Side-chain swaps in a minibinder against a bacterial O-methyltransferase domain-containing protein

The starting design is a 67-residue minibinder that rests its first and third helices against a bacterial O-methyltransferase domain-containing protein. All structures and changes in binding described here are computed, not measured in the lab.

Target sequence: MGKNLEINSELEKYIEDLSYNLHPIQQEIIKYNNSLGDIKRMQISVSQCHFLHLITRVSKIKSVLEIGTFTGLSTLSIALALPDDGNLIALDKNESTNNVAMDFFKKANQEKKIKTIIKPALDSLNELKKNNKIFDMVFIDADKENYKNYYDNSLDLINKDGLIIVDNVLWHGEVVDKTKNDKLTNAIRDFNFYVKNDKKTEQIILPLGDGFMVCRKL

Starting design: DEDEDLRDLLDLLSNYDPDDDDEVVAAFKAAFARNGNTEEFRRLVGFFWDSFSPETRKRIEEFMARQ

Folding the sequences together gives this model.
């Protein structure tokens, strides 16, 4: 397919306007993040929120691991889609943003489904594996240089047909810019190539926001 | 460009790895030199302050003390 449409701000607005409205508390999170200035760039897009919610419901996902929480926008998108007896474990090492996120989860009445773990994500992943935890889906949205490690550990934490979704795989479009050779851009390129060649999954990249890689464990 | 410097700093800080301390300090100094001690600059640095290594915090504090 060589005829993808370029999505400018007008088309982005059209898409968002014709999609369902996010939960009022998700709108509060977005407003809070806007008050943070450039730091708001750490949150996912509205369309990515819609996708995470939809895929969680359609796939009947009950158990989710999130690596990277920030202020909880993606976390809440998923939690709102989980059944009442579903669960989400959210990993982050930043206690102050976690406290903000927890307040939003309580406001949305989702705190009973969500457990946060505040420590380096690789340590948390090791503990989850030792405790034989298995998830239906893992969402990776954390430090880019560890994406390969997070992906590899996530494969041990899901069963066949489980999902791994990775944010920022298009990295502002810089992945195709041959003049960009900085450490983060190269980390994303290397990760994308690594996943493409991994026979343990089938994978696609969706051009939503900064790109979602969606992997199904074979 | 002032906005570009802050975006580059944000990208480094949001993906912080202790092995990147030299790069982070260099990006901090470049952003400070171009933008000054603006509210946006201070908000960005303050947001990630507790994530920095003790060595990085010390280097930033020493730099700021000379300004």
């Amino acid at each position: 397919m060589g005829k993808n449409l370029e999505i400018n701000s007008e088309l982005e607005k059209y898409i968002e306007d014709l999609s369902y409205n996010l939960h009022p508390i998700q709108q509060e999170i977005i407003k809070y993040n806007n008050s943070l200035g450039d730091i708001k760039r750490m949150q996912i897009s509205v369309s990515q929120c819609h996708f995470l919610h939809l895929i969680t419901r359609v796939s009947k996902i009950k158990s989710v691991l999130e690596i990277g929480t920030f202020t909880g926008l993606s976390t809440l998108s998923i939690a709102l889609a989980l059944p009442d007896d579903g669960n989400l474990i959210a990993l982050d090492k930043n206690e102050s943003t976690n406290n903000v996120a927890m307040d939003f989860f309580k406001k949305a009445n989702q705190e009973k489904k969500i457990k946060t773990i505040i420590k380096p994500a690789l340590d948390s992943l090791n503990e989850l594996k030792k405790n034989n935890k298995i998830f239906d889906m893992v969402f990776i949205d954390a430090d880019k240089e560890n994406y390969k490690n997070y992906y590899d550990n996530s494969l041990d934490l899901i069963n066949k047909d489980g999902l791994i979704i990775v944010d920022n795989v298009l990295w502002h479009g810089e992945v195709v810019d041959k003049t960009k050779n900085d450490k983060l851009t190269n980390a994303i390129r290397d990760f994308n190539f690594y996943v493409k060649n991994d026979k343990k999954t089938e994978q696609i990249i969706l051009p939503l926001g900064d790109g979602f890689m969606v992997c199904r464990k074979l | 460009d002032e906005d570009e410097d802050l975006r580059d700093l944000l990208d480094l800080l949001s993906n912080y790895d202790p092995d990147d301390d030299d790069e982070v300090v260099a990006a901090f100094k470049a952003a400070f030199a171009r933008n000054g001690n603006t509210e946006e600059f201070r908000r960005l640095v303050g947001f990630f302050w507790d994530s920095f290594s003790p060595e990085t915090r010390k280097r930033i504090e020493e730099f700021m003390a000379r300004q």

From the binder's first helix, Leu10 lies against target Ile39, Arg41 and Met42, while Asn15 reaches target Asp143, Lys144 and Leu184. From its third helix, Leu44, Phe47 and Phe48 gather around target Ile39 and Met42. Each candidate is made from the template, meaning the best design so far.

Judged against the starting template, Asn15Lys is predicted to diminish binding. Binder Asn15 hydrogen-bonds to the backbone of target Lys144, and with lysine the model cannot place the binder reliably. A long, positive side chain probably fits poorly where a short amide meets the backbone. Asn15 stays.

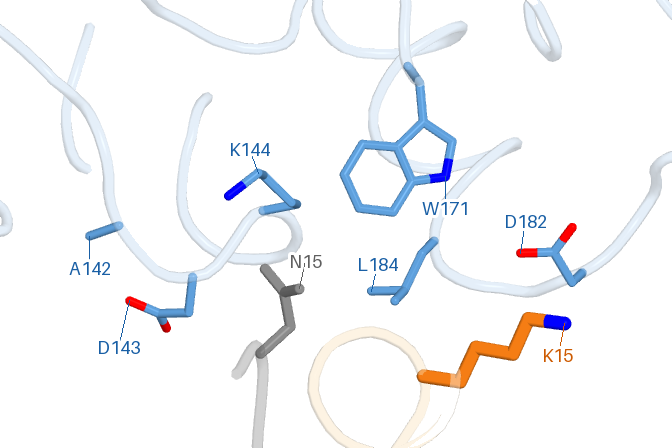
Asn15Lys is laid onto the template's pose near target Asp143, Lys144 and Leu184, with the old side chain gray, the new one orange and target residues blue. Dashes in these pictures mark polar contacts in a single prediction; the text follows the consensus of the predictions, so the two can differ.

Given Leu10Lys, the model expects weaker binding. The binder's leucine touches target Ile39, Arg41 and Met42, whereas the lysine candidate finds no dependable position. The likely cost is burying a charge among hydrophobic side chains, next to a positive arginine. The swap is dropped.

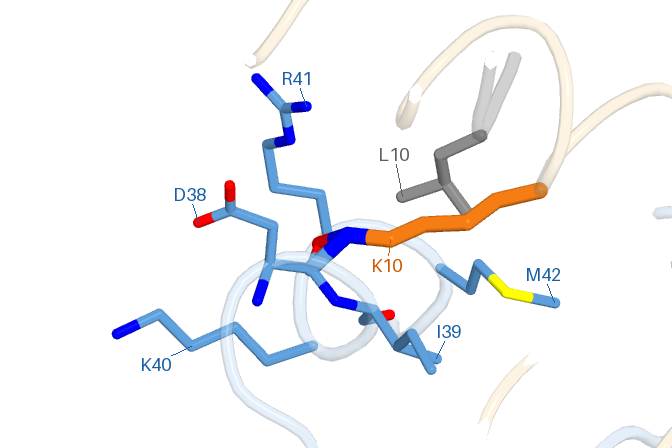
Leu10Lys is shown with target Ile39, Arg41 and Met42.

If Leu44Ile and Ser53Thr are made together, binding is likely to be better. Binder Leu44 rests on target Ile39, while isoleucine, which branches nearer the backbone, only grazes target Asp38 and Ile39. Binder position 53, in a loop, has no lasting contact either way. The contacts do not explain the gain, and neither swap can be credited alone. Both enter the template.

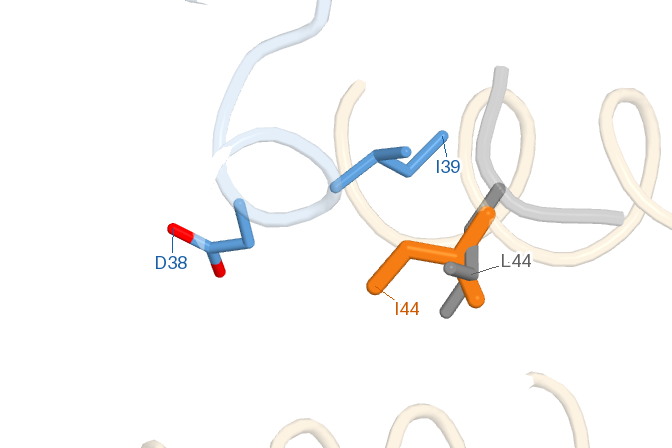
Leu44Ile is shown with target Asp38 and Ile39.

The candidate carrying Glu23Ile and Ile44Val is predicted to bind far less tightly than the template. Glu23, on the binder's second helix, forms a salt bridge with target Lys183 that isoleucine cannot make. Valine shortens a side chain already only just reaching target Asp38 and Ile39. No trustworthy complex emerges, and either swap could be responsible. Neither is kept.

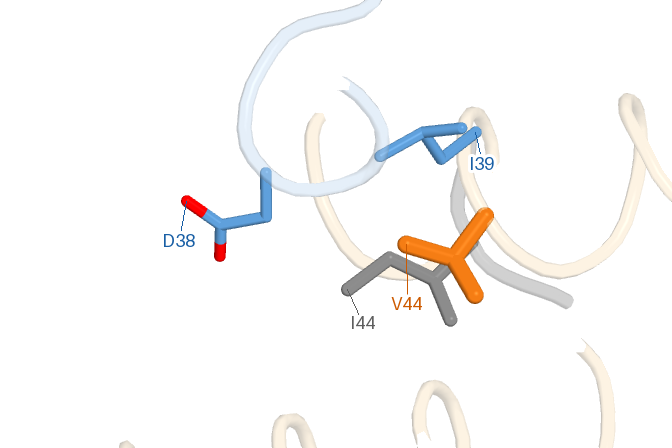
Ile44Val is shown with target Asp38 and Ile39.

The pair Arg7Asp and Asp11Glu is computed to be strongly affinity-lowering. In the template, binder Arg7 lies against target Arg41 and forms a salt bridge with target Glu174, while binder Asp11 touches target Trp171 and hydrogen-bonds to target His172. The candidate's placement is uncertain. Aspartate may repel target Glu174, and the longer glutamate may overshoot the histidine. The template stands.

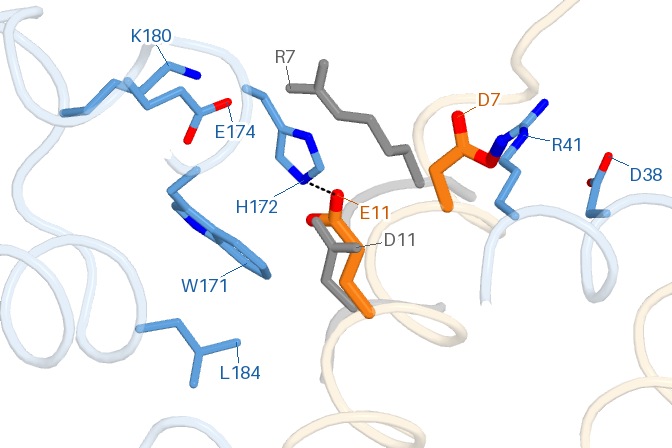
Arg7Asp and Asp11Glu are shown with target Arg41, Trp171, His172 and Glu174.

Against the template, Arg43His with Phe47Leu confers greatly diminished binding in the model. Binder Arg43 leans on target Leu36, and binder Phe47 spans target Ile39, Phe70 and Thr97. Both replacements have less reach, which plausibly loosens the third helix's hold, although the candidate docks too uncertainly to show this. Both are discarded.

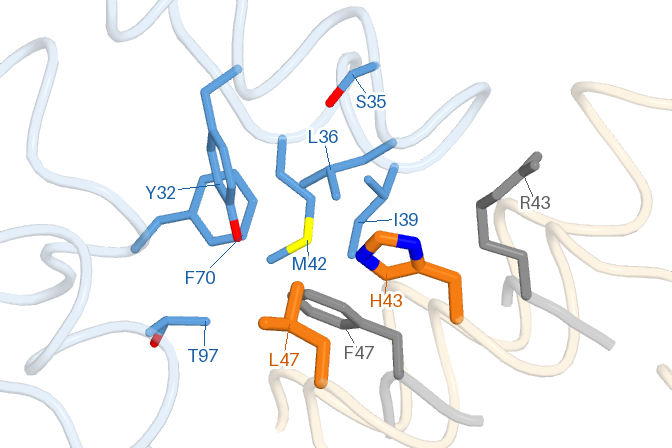
Arg43His and Phe47Leu are shown with target Leu36, Ile39, Phe70 and Thr97.

Given Ala33Glu, the model expects essentially unaltered binding. Neither side chain at this position on the binder's second helix keeps contact with the target, so the added charge presumably has little to act on. The template retains alanine.

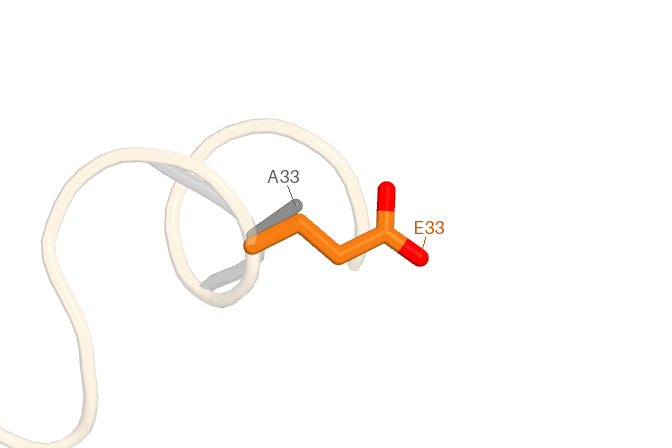
Ala33Glu is shown with no target residue close enough to draw.

If Glu40Arg is made, binding is likely to improve. Glu40, on the binder's third helix, hydrogen-bonds to the backbone of target Asp38 but brings two negative charges together. Arginine forms a salt bridge with that aspartate instead, and turning repulsion into attraction probably explains the gain. Nearby, binder Arg43 gains a hydrogen bond to the backbone of target Ser35 and binder Ile44 settles against target Asp38, though binder Leu10 and Phe47 lose touch with target Asp38 and Phe70, respectively. Arg40 joins the template.

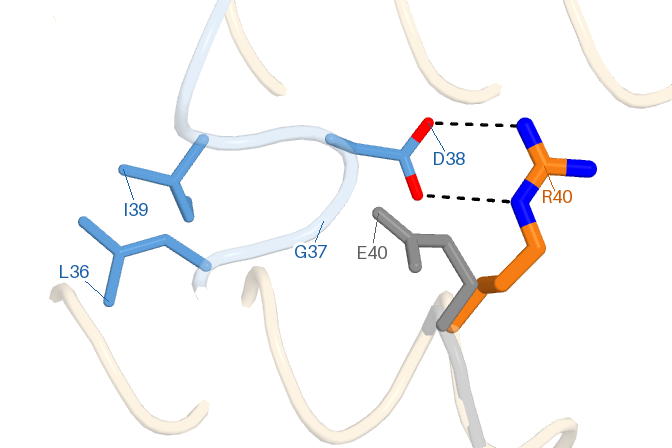
Glu40Arg is shown with target Leu36, Gly37, Asp38 and Ile39.

The candidate with Arg7Ser and Gly46Asp is predicted to bind less tightly than the template. Serine gives up the salt bridge to target Glu174 and only brushes target Arg41. Position 46, on the binder's third helix, has no stable target contact before or after. This points toward the lost arginine, but the pair cannot separate the two effects. Neither swap is kept.

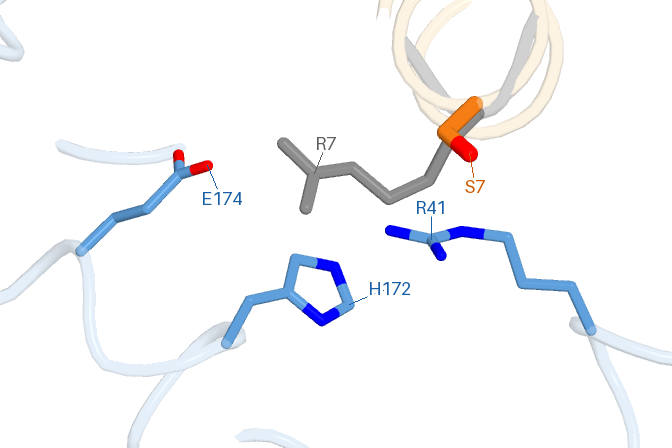
Arg7Ser is shown with target Arg41, His172 and Glu174.

Arg7Ser alone is computed to be affinity-lowering, so it needs no help from Gly46Asp to do harm. Serine still touches target Arg41, but the bridge to target Glu174 disappears, and binder Arg43 leaves target Leu36. A new salt bridge between binder Asp19 and target Lys93 apparently does not compensate. Arg7 stays.

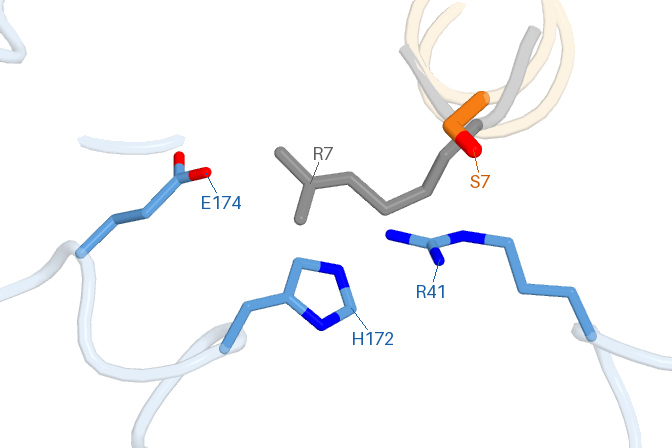
Arg7Ser is shown beside target Arg41, His172 and Glu174.

Judged against the template, Phe52Leu confers improved predicted binding. Neither residue at this binder loop position steadily touches the target, so direct contact offers no explanation. Elsewhere, binder Leu10 regains target Asp38 and binder Leu12 meets target Leu184, although binder Asp17 nears the like-charged target Glu145. The smaller side chain may let the first helix seat differently. Leu52 is carried forward.

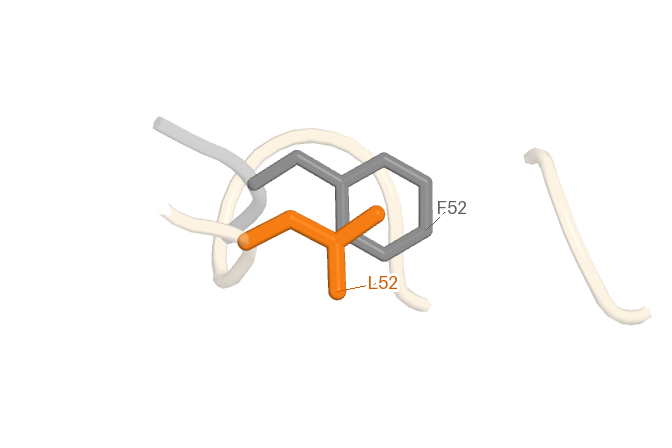
Phe52Leu is shown with no target residue near enough to draw.

Given Leu6Ile and Arg7Ser, the model expects diminished binding. On the binder's first helix, Ile6 reaches target Asp38 where leucine had no regular partner, and Ser7 hydrogen-bonds to target Arg41 where arginine lay alongside it. These contacts look favorable and do not explain the decline. This template lacks the bridge from binder Arg7 to target Glu174, so that bridge is unlikely to be arginine's whole value. Both swaps are set aside.

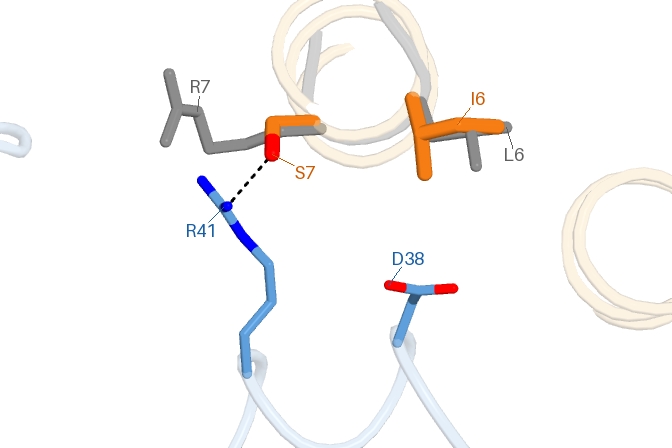
Leu6Ile and Arg7Ser are shown with target Asp38 and Arg41.

If Leu10Ile is made, binding is likely to be poorer. Both side chains touch target Asp38, Ile39 and Arg41, and binder Glu2 gains a salt bridge to that arginine. However, binder Leu12 and Ile44 part from target Leu184 and Asp38, respectively, and binder Asn15 loses a hydrogen bond to target Lys144. Isoleucine's branching may shift the helix enough to disturb distant contacts. Leu10 stays.

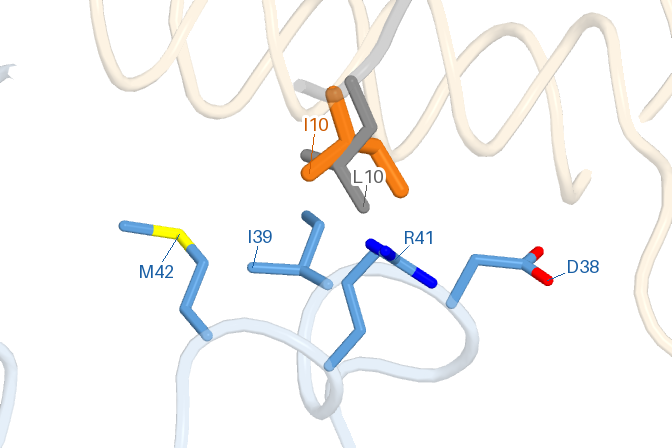
Leu10Ile is shown with target Asp38, Ile39, Arg41 and Met42.

The candidate with Tyr16Ser and Phe32Tyr is modelled as binding less tightly than the template. Tyr16, in a binder loop, skims target Lys93, whereas serine hydrogen-bonds to target Glu145. Position 32, on the binder's second helix, makes no lasting contact either way. New backbone hydrogen bonds form around target Lys144 and Glu145, but binder Leu12 loses target Leu184 and binder Asn15 loses target Asp143. The lost packing may outweigh the added bonds. The template is unchanged.

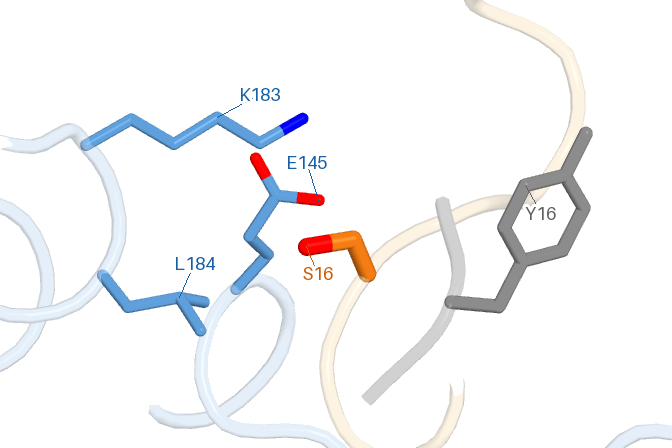
Tyr16Ser is shown with target Glu145, Lys183 and Leu184.

Tyr16Ser with Ser51Glu is computed to be affinity-lowering. Serine trades the tyrosine's light contact with target Lys93 for faint ones with target Glu145 and Leu184. Position 51 on the binder's third helix, previously without a steady partner, hydrogen-bonds to target Asn94. The contacts give no clear cause. Both candidates lacking binder Tyr16 fare worse, which suggests it matters, but that swap is never tested alone. Neither change is adopted.

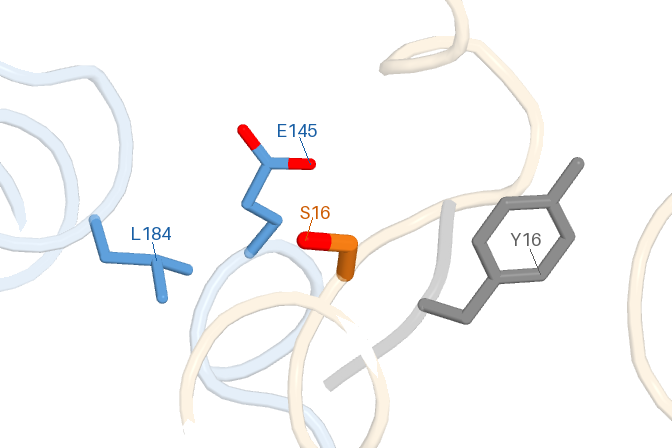
Tyr16Ser is shown with target Glu145 and Leu184.

The best design overall carries Glu40Arg, Leu44Ile, Phe52Leu and Ser53Thr. It is predicted to bind far better than the start, and its interface is modelled with confidence.

Final design: DEDEDLRDLLDLLSNYDPDDDDEVVAAFKAAFARNGNTERFRRIVGFFWDSLTPETRKRIEEFMARQ

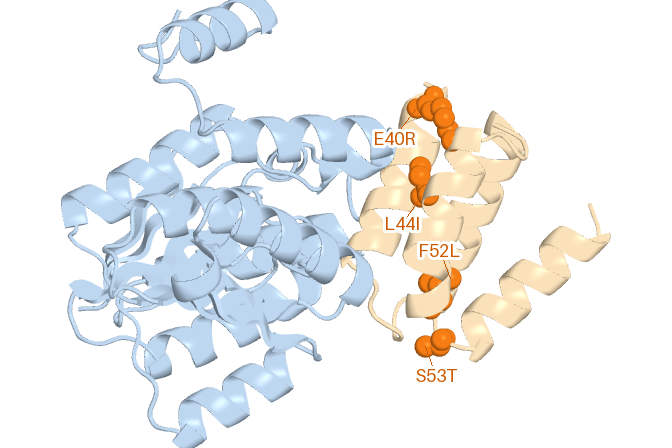
The whole final complex shows the target in pale blue and the binder in pale orange, with side chains that differ from the start as orange spheres.

The predictions favor a binder that covers target Ile39 and Met42 with hydrophobic side chains, here Leu10, Phe47 and Phe48, and meets target Asp38 with a positive Arg40. Around this center, they favor a long Arg7 beside target Arg41 and a compact Asn15 hydrogen-bonding to target Lys144. Binder Leu52 appears to help indirectly. Support for binder Asp11 at target His172, Glu23 at target Lys183, Arg43 at target Leu36, and the binder's Tyr16, Ile44, Phe47 and Thr53 comes only from paired swaps, while binder Phe48 is untested.

On the binder, the predictions argue against lysine at 10 or 15, isoleucine at 10 and serine at 7. They weigh most heavily against shortening 43 and 47 together, pairing Glu23Ile with Ile44Val, and pairing Arg7Asp with Asp11Glu. They also favor preserving the fit across both contacting helices, since an extra hydrogen bond does not by itself ensure tighter predicted binding.